# Reading a minibinder interface on ribosomal protein bL9

The target was large ribosomal subunit protein bL9 from Pseudomonadota.

Target sequence: MQIILLDKVVNLGNLGEIVKVKDGYARNFLIPSGRARRATEANKAEFEAKRAELEKAAAAKLAEAQAQGEKLGGTTVKLTQKAGVDGRLFGSVTNHDIAEELNKQGYKIAKSQVRLPSGPIKTVGDSTVSVALHTDVVVEVTVSVYGETA

Starting binder: MSEFEREFLRDIEAAYERQSGEDERADARLALRVLEKHGIEADENNPEEISTMLGGMYEFLERRAQ

Predicted complex (target, then binder):
């Protein structure tokens, strides 16, 4: 599928570029998230008519995400979970648990923004976890997991 | 990148190869299977969240692979 980028996308291009991508990636992620539109002749014309507005909106989104990142970056999230004497959790700490705890601290984080590329946390201790606020704004938080014996 | 993370990235790419882009529920099930395999919690009744989570993880892992 050919698409017009409405914002910068990692490894694809910049705002206004026309690129070819897999249909699933475009229809299920890029288009619904507002990062792209189908490169029809009507959409190309509409894009050019609105280019300055789209550039301004993209810059505003980035600035807002950067401001949120300055507040969120370096935050520590403390969670207590049942664990064995060896420090292994009986369950795990998931993206949902991390988002929920951040939101208790007054942030607005969806679990879809929490990055756990190595899967859920299964041991007590400190871990660094990434939170994506924007394509170009990914901040790190510390997740401190404490063990509780049953 | 760990081997677990490399496998996650490969699984995401394979899911995008299989997705039609025309059946949101079927495409979301493919995405959910990848997320669950790698231990990421998602609501099976929220196809938009599932697809957002897969795409977000894809961007994150691609950046780390560079």
């Amino acid at each position: 599928m050919q698409i017009i980028l409405l914002d910068k996308v990692v490894n694809l291009g910049n705002l206004g570029e026309i690129v070819k991508v897999k249909d699933g990636y475009a229809r299920n992620f890029l288009i619904p998230s507002g990062r792209a539109r189908r490169a029809t002749e009507a959409n190309k014309a509409e894009f050019e008519a609105k280019r300055a507005e789209l550039e301004k909106a993209a810059a505003a989104k980035l600035a807002e995400a950067q401001a949120q990142g300055e507040k969120l970056g370096g935050t520590t999230v403390k969670l207590t979970q049942k664990a064995g004497v060896d420090g292994r959790l009986f369950g795990s700490v998931t993206n949902h648990d991390i988002a929920e705890e951040l939101n208790k601290q007054g942030y607005k984080i969806a679990k879809s923004q929490v990055r756990l590329p190595s899967g859920p946390i299964k041991t007590v201790g400190d871990s660094t976890v990434s939170v994506a606020l924007h394509t170009d704004v990914v901040v790190e938080v510390t997740v401190s997991v404490y063990g509780e014996t049953a | 990148m760990s081997e677990f993370e490399r496998e996650f990235l490969r699984d995401i790419e394979a899911a995008y190869e299989r997705q039609s882009g025309e059946d949101e529920r079927a495409d979301a099930r493919l995405a959910l299977r990848v997320l669950e395999k790698h231990g990421i919690e998602a609501d099976e009744n929220n196809p938009e969240e599932i697809s957002t989570m897969l795409g977000g993880m894809y961007e994150f892992l691609e950046r780390r692979a560079q």

Nothing here was measured: the structures were computed, and every effect on binding reflects how a predictive model judged the interface.

## Helix 3 and the loop after helix 1

The first candidate swapped G to R at position 56 of the binder, in helix 3, where glycine made a backbone hydrogen bond to the target's R115. Given this swap, the model expected greatly diminished binding. It could not place the binder with confidence. Arginine probably crowded a close backbone approach, while bringing positive charge toward R115.

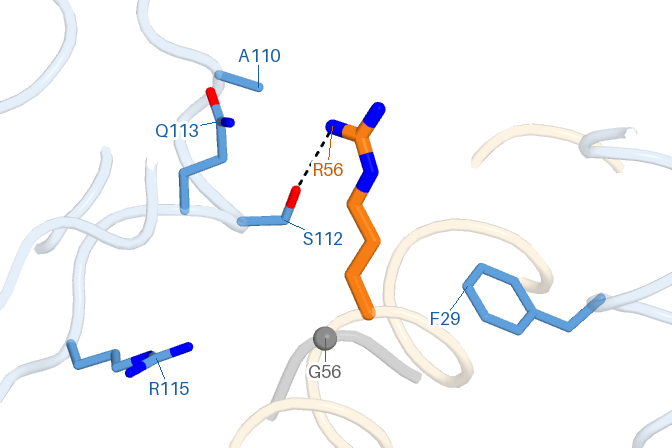
G to R at position 56 near the target's F29, S112 and R115, with the old side chain gray, the new one orange and target residues blue. Throughout, dashed lines are the polar contacts of just the one model drawn; the text goes by what most predictions agree on, which may be fewer bonds.

Further along helix 3 came E to K at position 62, where glutamate grazed the target's V10 and N11. The predicted outcome was a loss of affinity. Lysine packed against N11 and formed a backbone hydrogen bond with it, so the new contacts did not explain the decline.

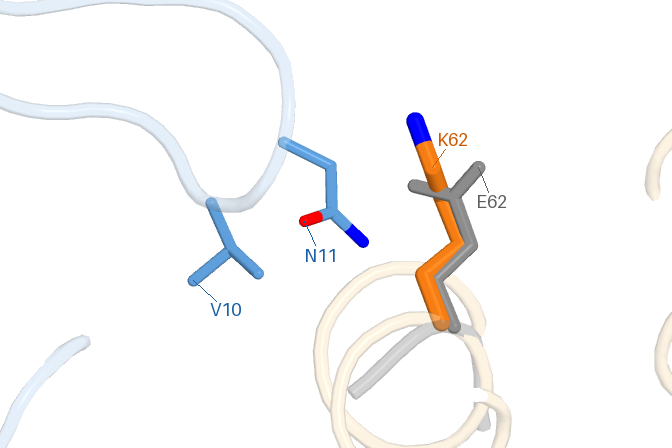
E to K at position 62, with the target's V10 and N11.

The swap of G to W at position 21 replaced a loop glycine that brushed the target's D23, G24, R27 and N28. This variant was predicted to bind far less tightly than the incumbent, the best design so far. No reliable complex emerged. Tryptophan may have been too bulky, or the loop may have needed a backbone shape that glycine adopts easily.

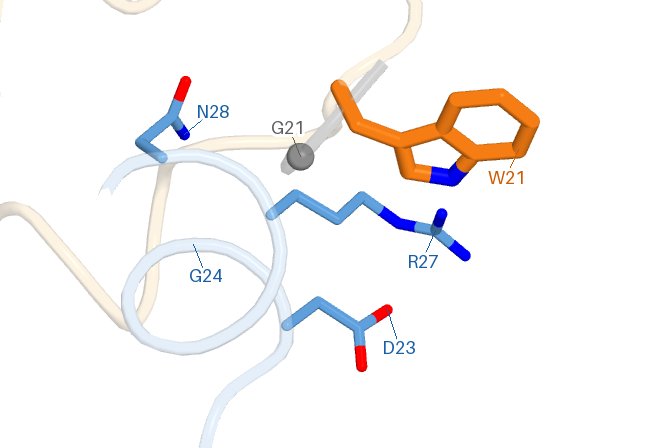
G to W at position 21, with the target's D23, G24, R27 and N28.

Back in helix 3, G to L at position 55 changed a residue in faint contact with the target's F29. Modelled engagement of the target waned sharply, and the binder's placement became uncertain. The missing side chain had probably been what let the helix lie close to F29.

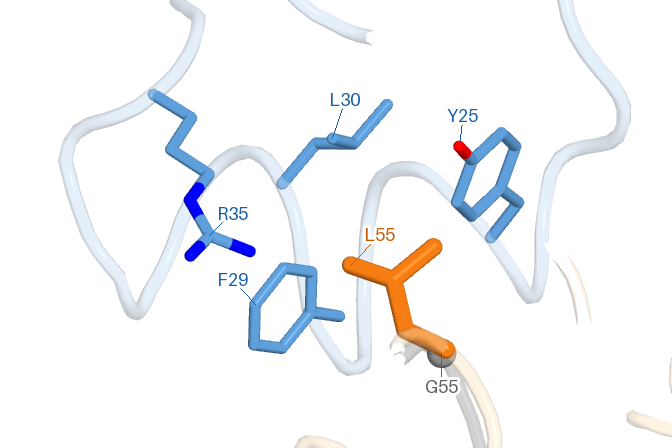
G to L at position 55, with the target's Y25, F29, L30 and R35.

Next was M to Y at position 57, where methionine rested against the target's R115, L116 and P117. The calculations indicated that this swap favored complex formation, and it became the incumbent. Tyrosine kept the R115 packing and hydrogen-bonded to the backbone of L116, plausibly anchoring the helix more precisely. Elsewhere, binder E22 gained a salt bridge to the target's R27, while binder E49 lost one to K111.

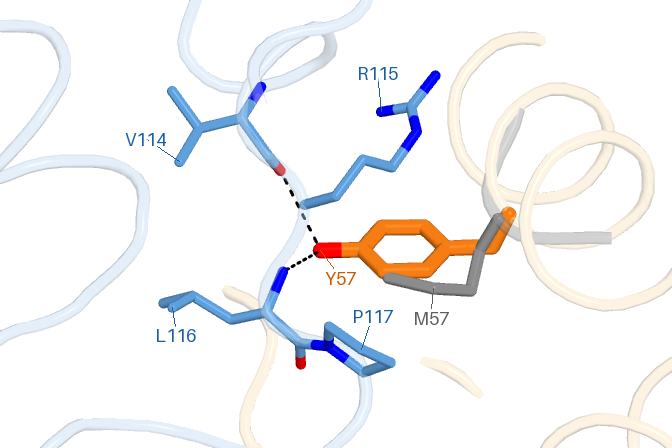
M to Y at position 57, with the target's V114, R115, L116 and P117.

The swap of E to D at position 22 shortened the loop residue now paired with the target's R27. It had essentially no effect on predicted binding and was not kept. Aspartate preserved the salt bridge, suggesting that either acid could reach.

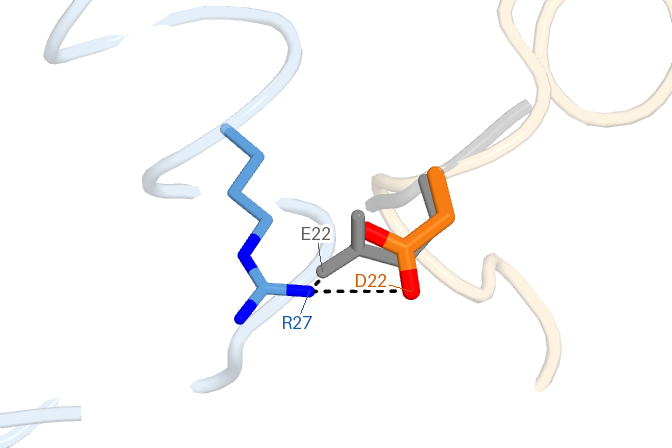
E to D at position 22, with the target's R27.

## Around the target's P117 and P120

In helix 1, E to H at position 5 replaced a glutamate lying against the target's P117. With histidine there, the model expected much weaker binding. Yet histidine still packed on P117 and added a hydrogen bond to its backbone, and binder E49 regained its salt bridge to the target's K111. These contacts left the drop unexplained.

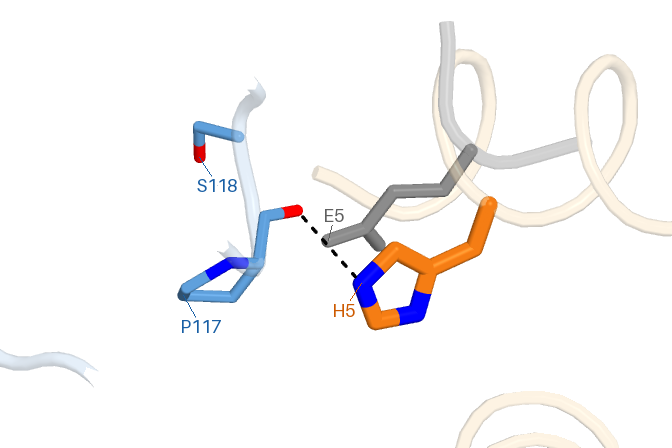
E to H at position 5, with the target's P117 and S118.

In helix 2, H to L at position 38 altered a residue that only skimmed the target's G119 and P120. The prediction was a large loss of affinity, with no trustworthy arrangement of the two chains. With so little direct contact, histidine may have mattered mainly for the binder's own shape near the end of the helix.

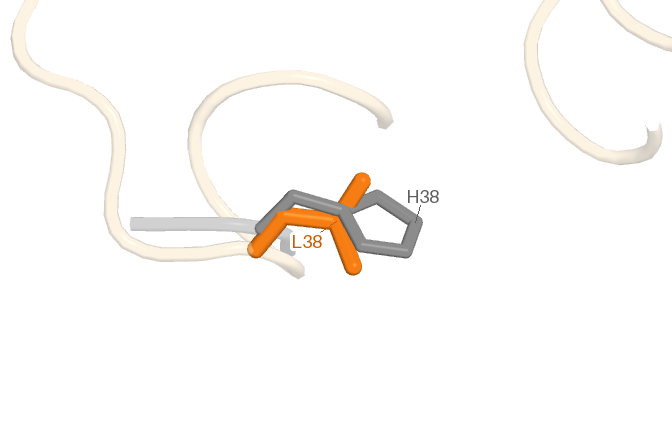
H to L at position 38, with no target residue near enough to draw.

Then came F to Y at position 4, in helix 1. Phenylalanine had touched the target's P117 and S118 in the starting design but had no consistent contact in the incumbent. The tyrosine variant was predicted to bind more tightly and was carried forward. Its ring lay along P117, S118 and G119, and binder S2 gained a hydrogen bond to the P117 backbone. A more polar ring may have suited this target loop, helping to seat the start of the helix.

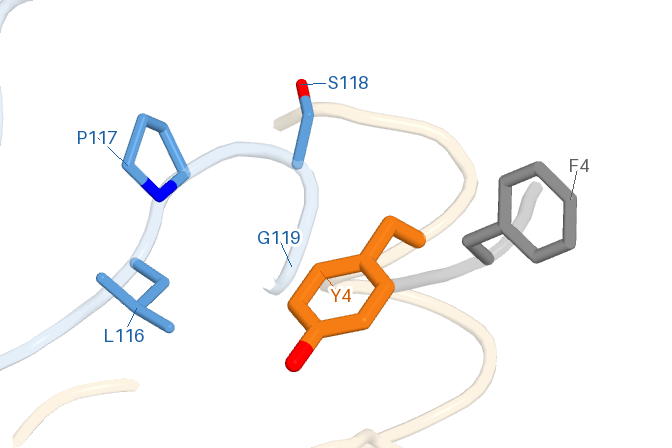
F to Y at position 4, with the target's L116, P117, S118 and G119.

The swap of G to K at position 39 changed a loop glycine that lightly touched the target's N95 and P120. Computed engagement fell steeply. Lysine packed against P120 but sat near the target's K122, so charge repulsion was a likely cause, perhaps along with strain from losing a flexible glycine.

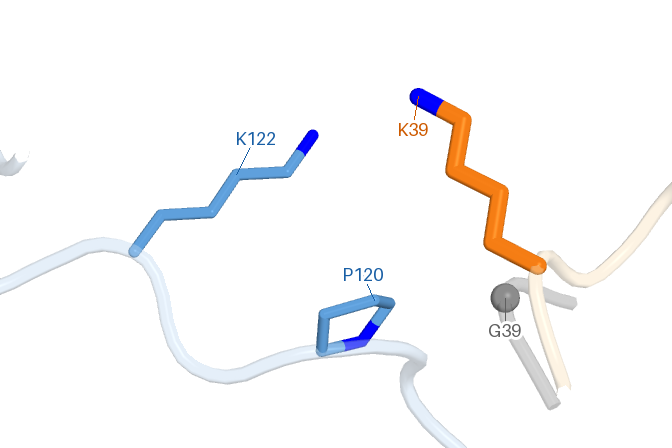
G to K at position 39, with the target's P120 and K122.

## Along helix 3 and the loop leading into it

The swap of F to L at position 60 replaced a ring that packed against the target's R115, S130 and V138. By the calculations, this disfavored complex formation. Leucine retained only the R115 contact and was apparently too small to reach the strand residues S130 and V138. Contacts along the binder's helix 1 also shifted.

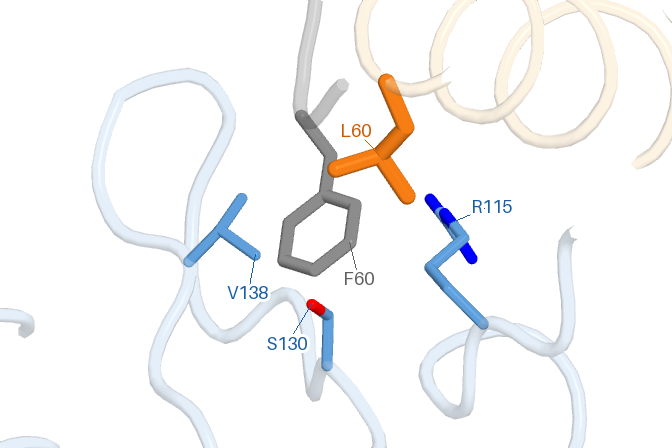
F to L at position 60, with the target's R115, S130 and V138.

Earlier in helix 3, S to F at position 51 changed a serine resting on the target's N28. The swap improved predicted binding and gave a new incumbent. Phenylalanine had the same partner, but its flat face probably covered the asparagine more fully. Binder E59 also shifted its packing from the target's T135 to F29.

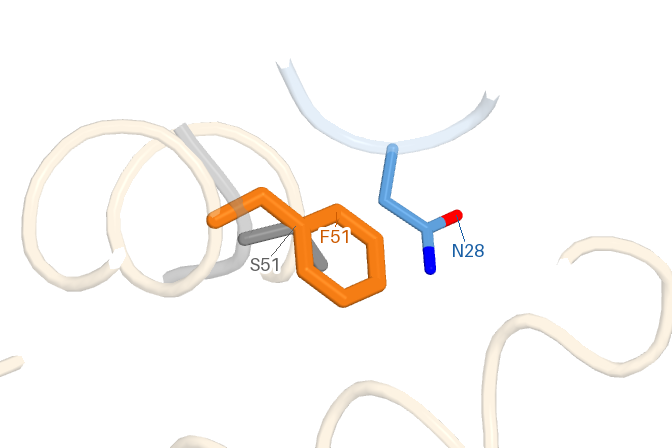
S to F at position 51, with the target's N28.

Position 62 came up again as E to P, with the incumbent's glutamate now hydrogen-bonded to the target's N11. Given proline, the model expected severely diminished binding. Proline made no lasting contact, and binder R63 and Q66 lost their hydrogen bonds to the target's T135 backbone and N11, respectively. Lacking a backbone NH, proline likely distorted the end of the helix.

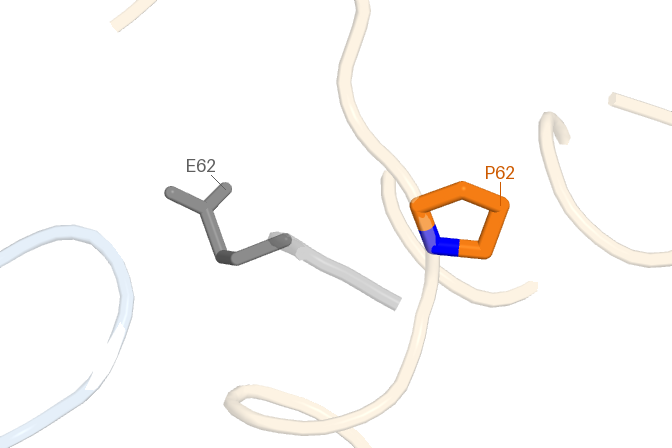
E to P at position 62, with the old binder laid onto the new pose and no target residue close enough to show.

In the loop before helix 3, A to G at position 42 removed a methyl group that grazed the target's K111. The predicted result was lower affinity. Glycine held no regular contact, and binder M53 lost its packing on K111, although binder E49 gained a salt bridge there. A floppier loop may have supported this patch less well.

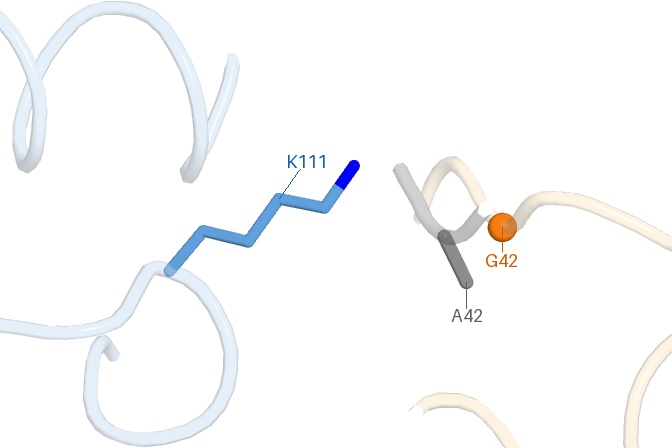
A to G at position 42, with the target's K111.

The swap of F to I at position 51 exchanged the ring lying on the target's N28 for a branched side chain. This variant was expected to bind far less tightly than the incumbent. Isoleucine still touched N28, but binder M53 came away from the target's K111. Hydrophobicity alone seemed insufficient: branching close to the backbone may have fitted poorly where serine and phenylalanine were both accommodated.

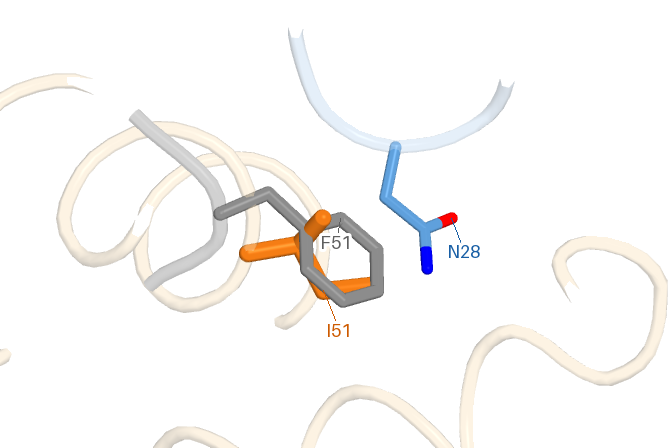
F to I at position 51, with the target's N28.

Nearby, M to D at position 53 replaced a methionine packed against the target's K111 and S112. Predicted engagement waned. Aspartate formed a salt bridge with K111 and still touched S112, but binder I40 lost its packing on the target's L116 and binder E41 its backbone hydrogen bond to N95. The charge pair apparently did not make up for the long nonpolar side chain and the disturbed loop.

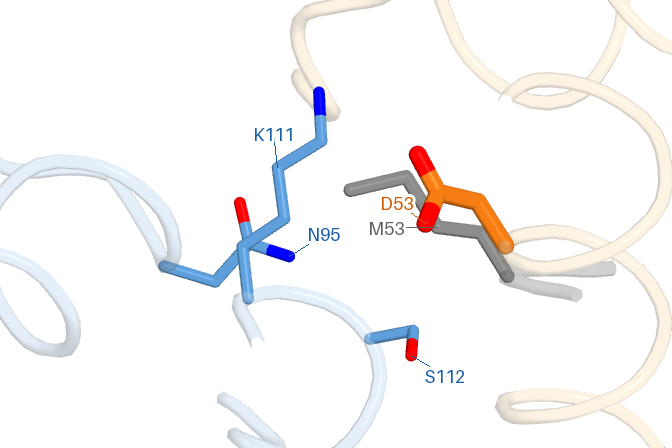
M to D at position 53, with the target's N95, K111 and S112.

The swap of Y to E at position 58 changed a tyrosine that lay against the target's Y25. The calculations indicated less favorable complex formation. Glutamate hydrogen-bonded to Y25 instead of packing on it, probably a poor trade for contact between aromatic rings, since a charged group is costly to pull out of water.

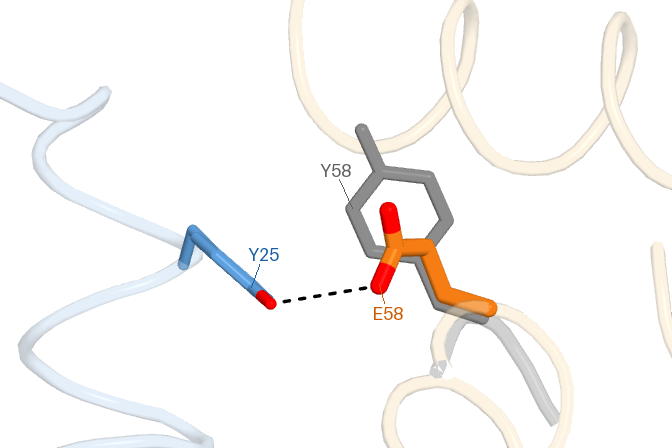
Y to E at position 58, with the target's Y25.

Next door, E to D at position 59 shortened a glutamate that packed on the target's F29 and formed a salt bridge with R35. Predicted binding was about the same, and the incumbent stayed. Aspartate gave up those contacts but hydrogen-bonded to the target's Y25, while binder E49 paired with K111. The gains may have offset the losses.

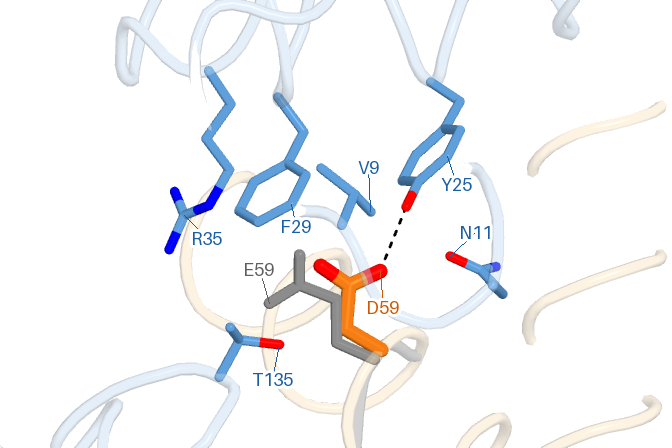
E to D at position 59, with the target's Y25, F29 and R35.

## The interface as a whole

The best design carried M to Y at position 57, F to Y at position 4 and S to F at position 51. It was predicted to bind far better than the start, with a confidently modelled interface.

Final binder: MSEYEREFLRDIEAAYERQSGEDERADARLALRVLEKHGIEADENNPEEIFTMLGGYYEFLERRAQ

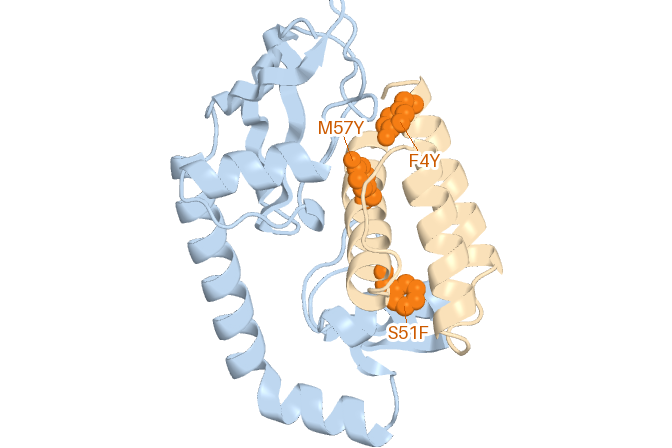
The final complex, with the target pale blue, the binder pale orange and the side chains that differ from the start as orange spheres.

The predictions favored an interface carried by helix 3 and rich in aromatic rings: binder F51 on the target's N28, Y57 on R115 and the L116 backbone, Y58 on Y25, and F60 across R115, S130 and V138. Outside that helix, they favored binder Y4 along the target's P117 to G119.

Around those rings, the model preferred the binder's glycines at 21, 39, 55 and 56 to the larger residues tried, and favored keeping E5, H38, A42, M53 and E62. Either acid served at binder positions 22 and 59.

The predictions argued against bulk where the backbone approached the target, positive charge near the target's R115 or K122, isoleucine at binder position 51 and proline within helix 3. They also disfavored trading the packing of binder M53 or Y58 for an acid, even one that made a new salt bridge or hydrogen bond.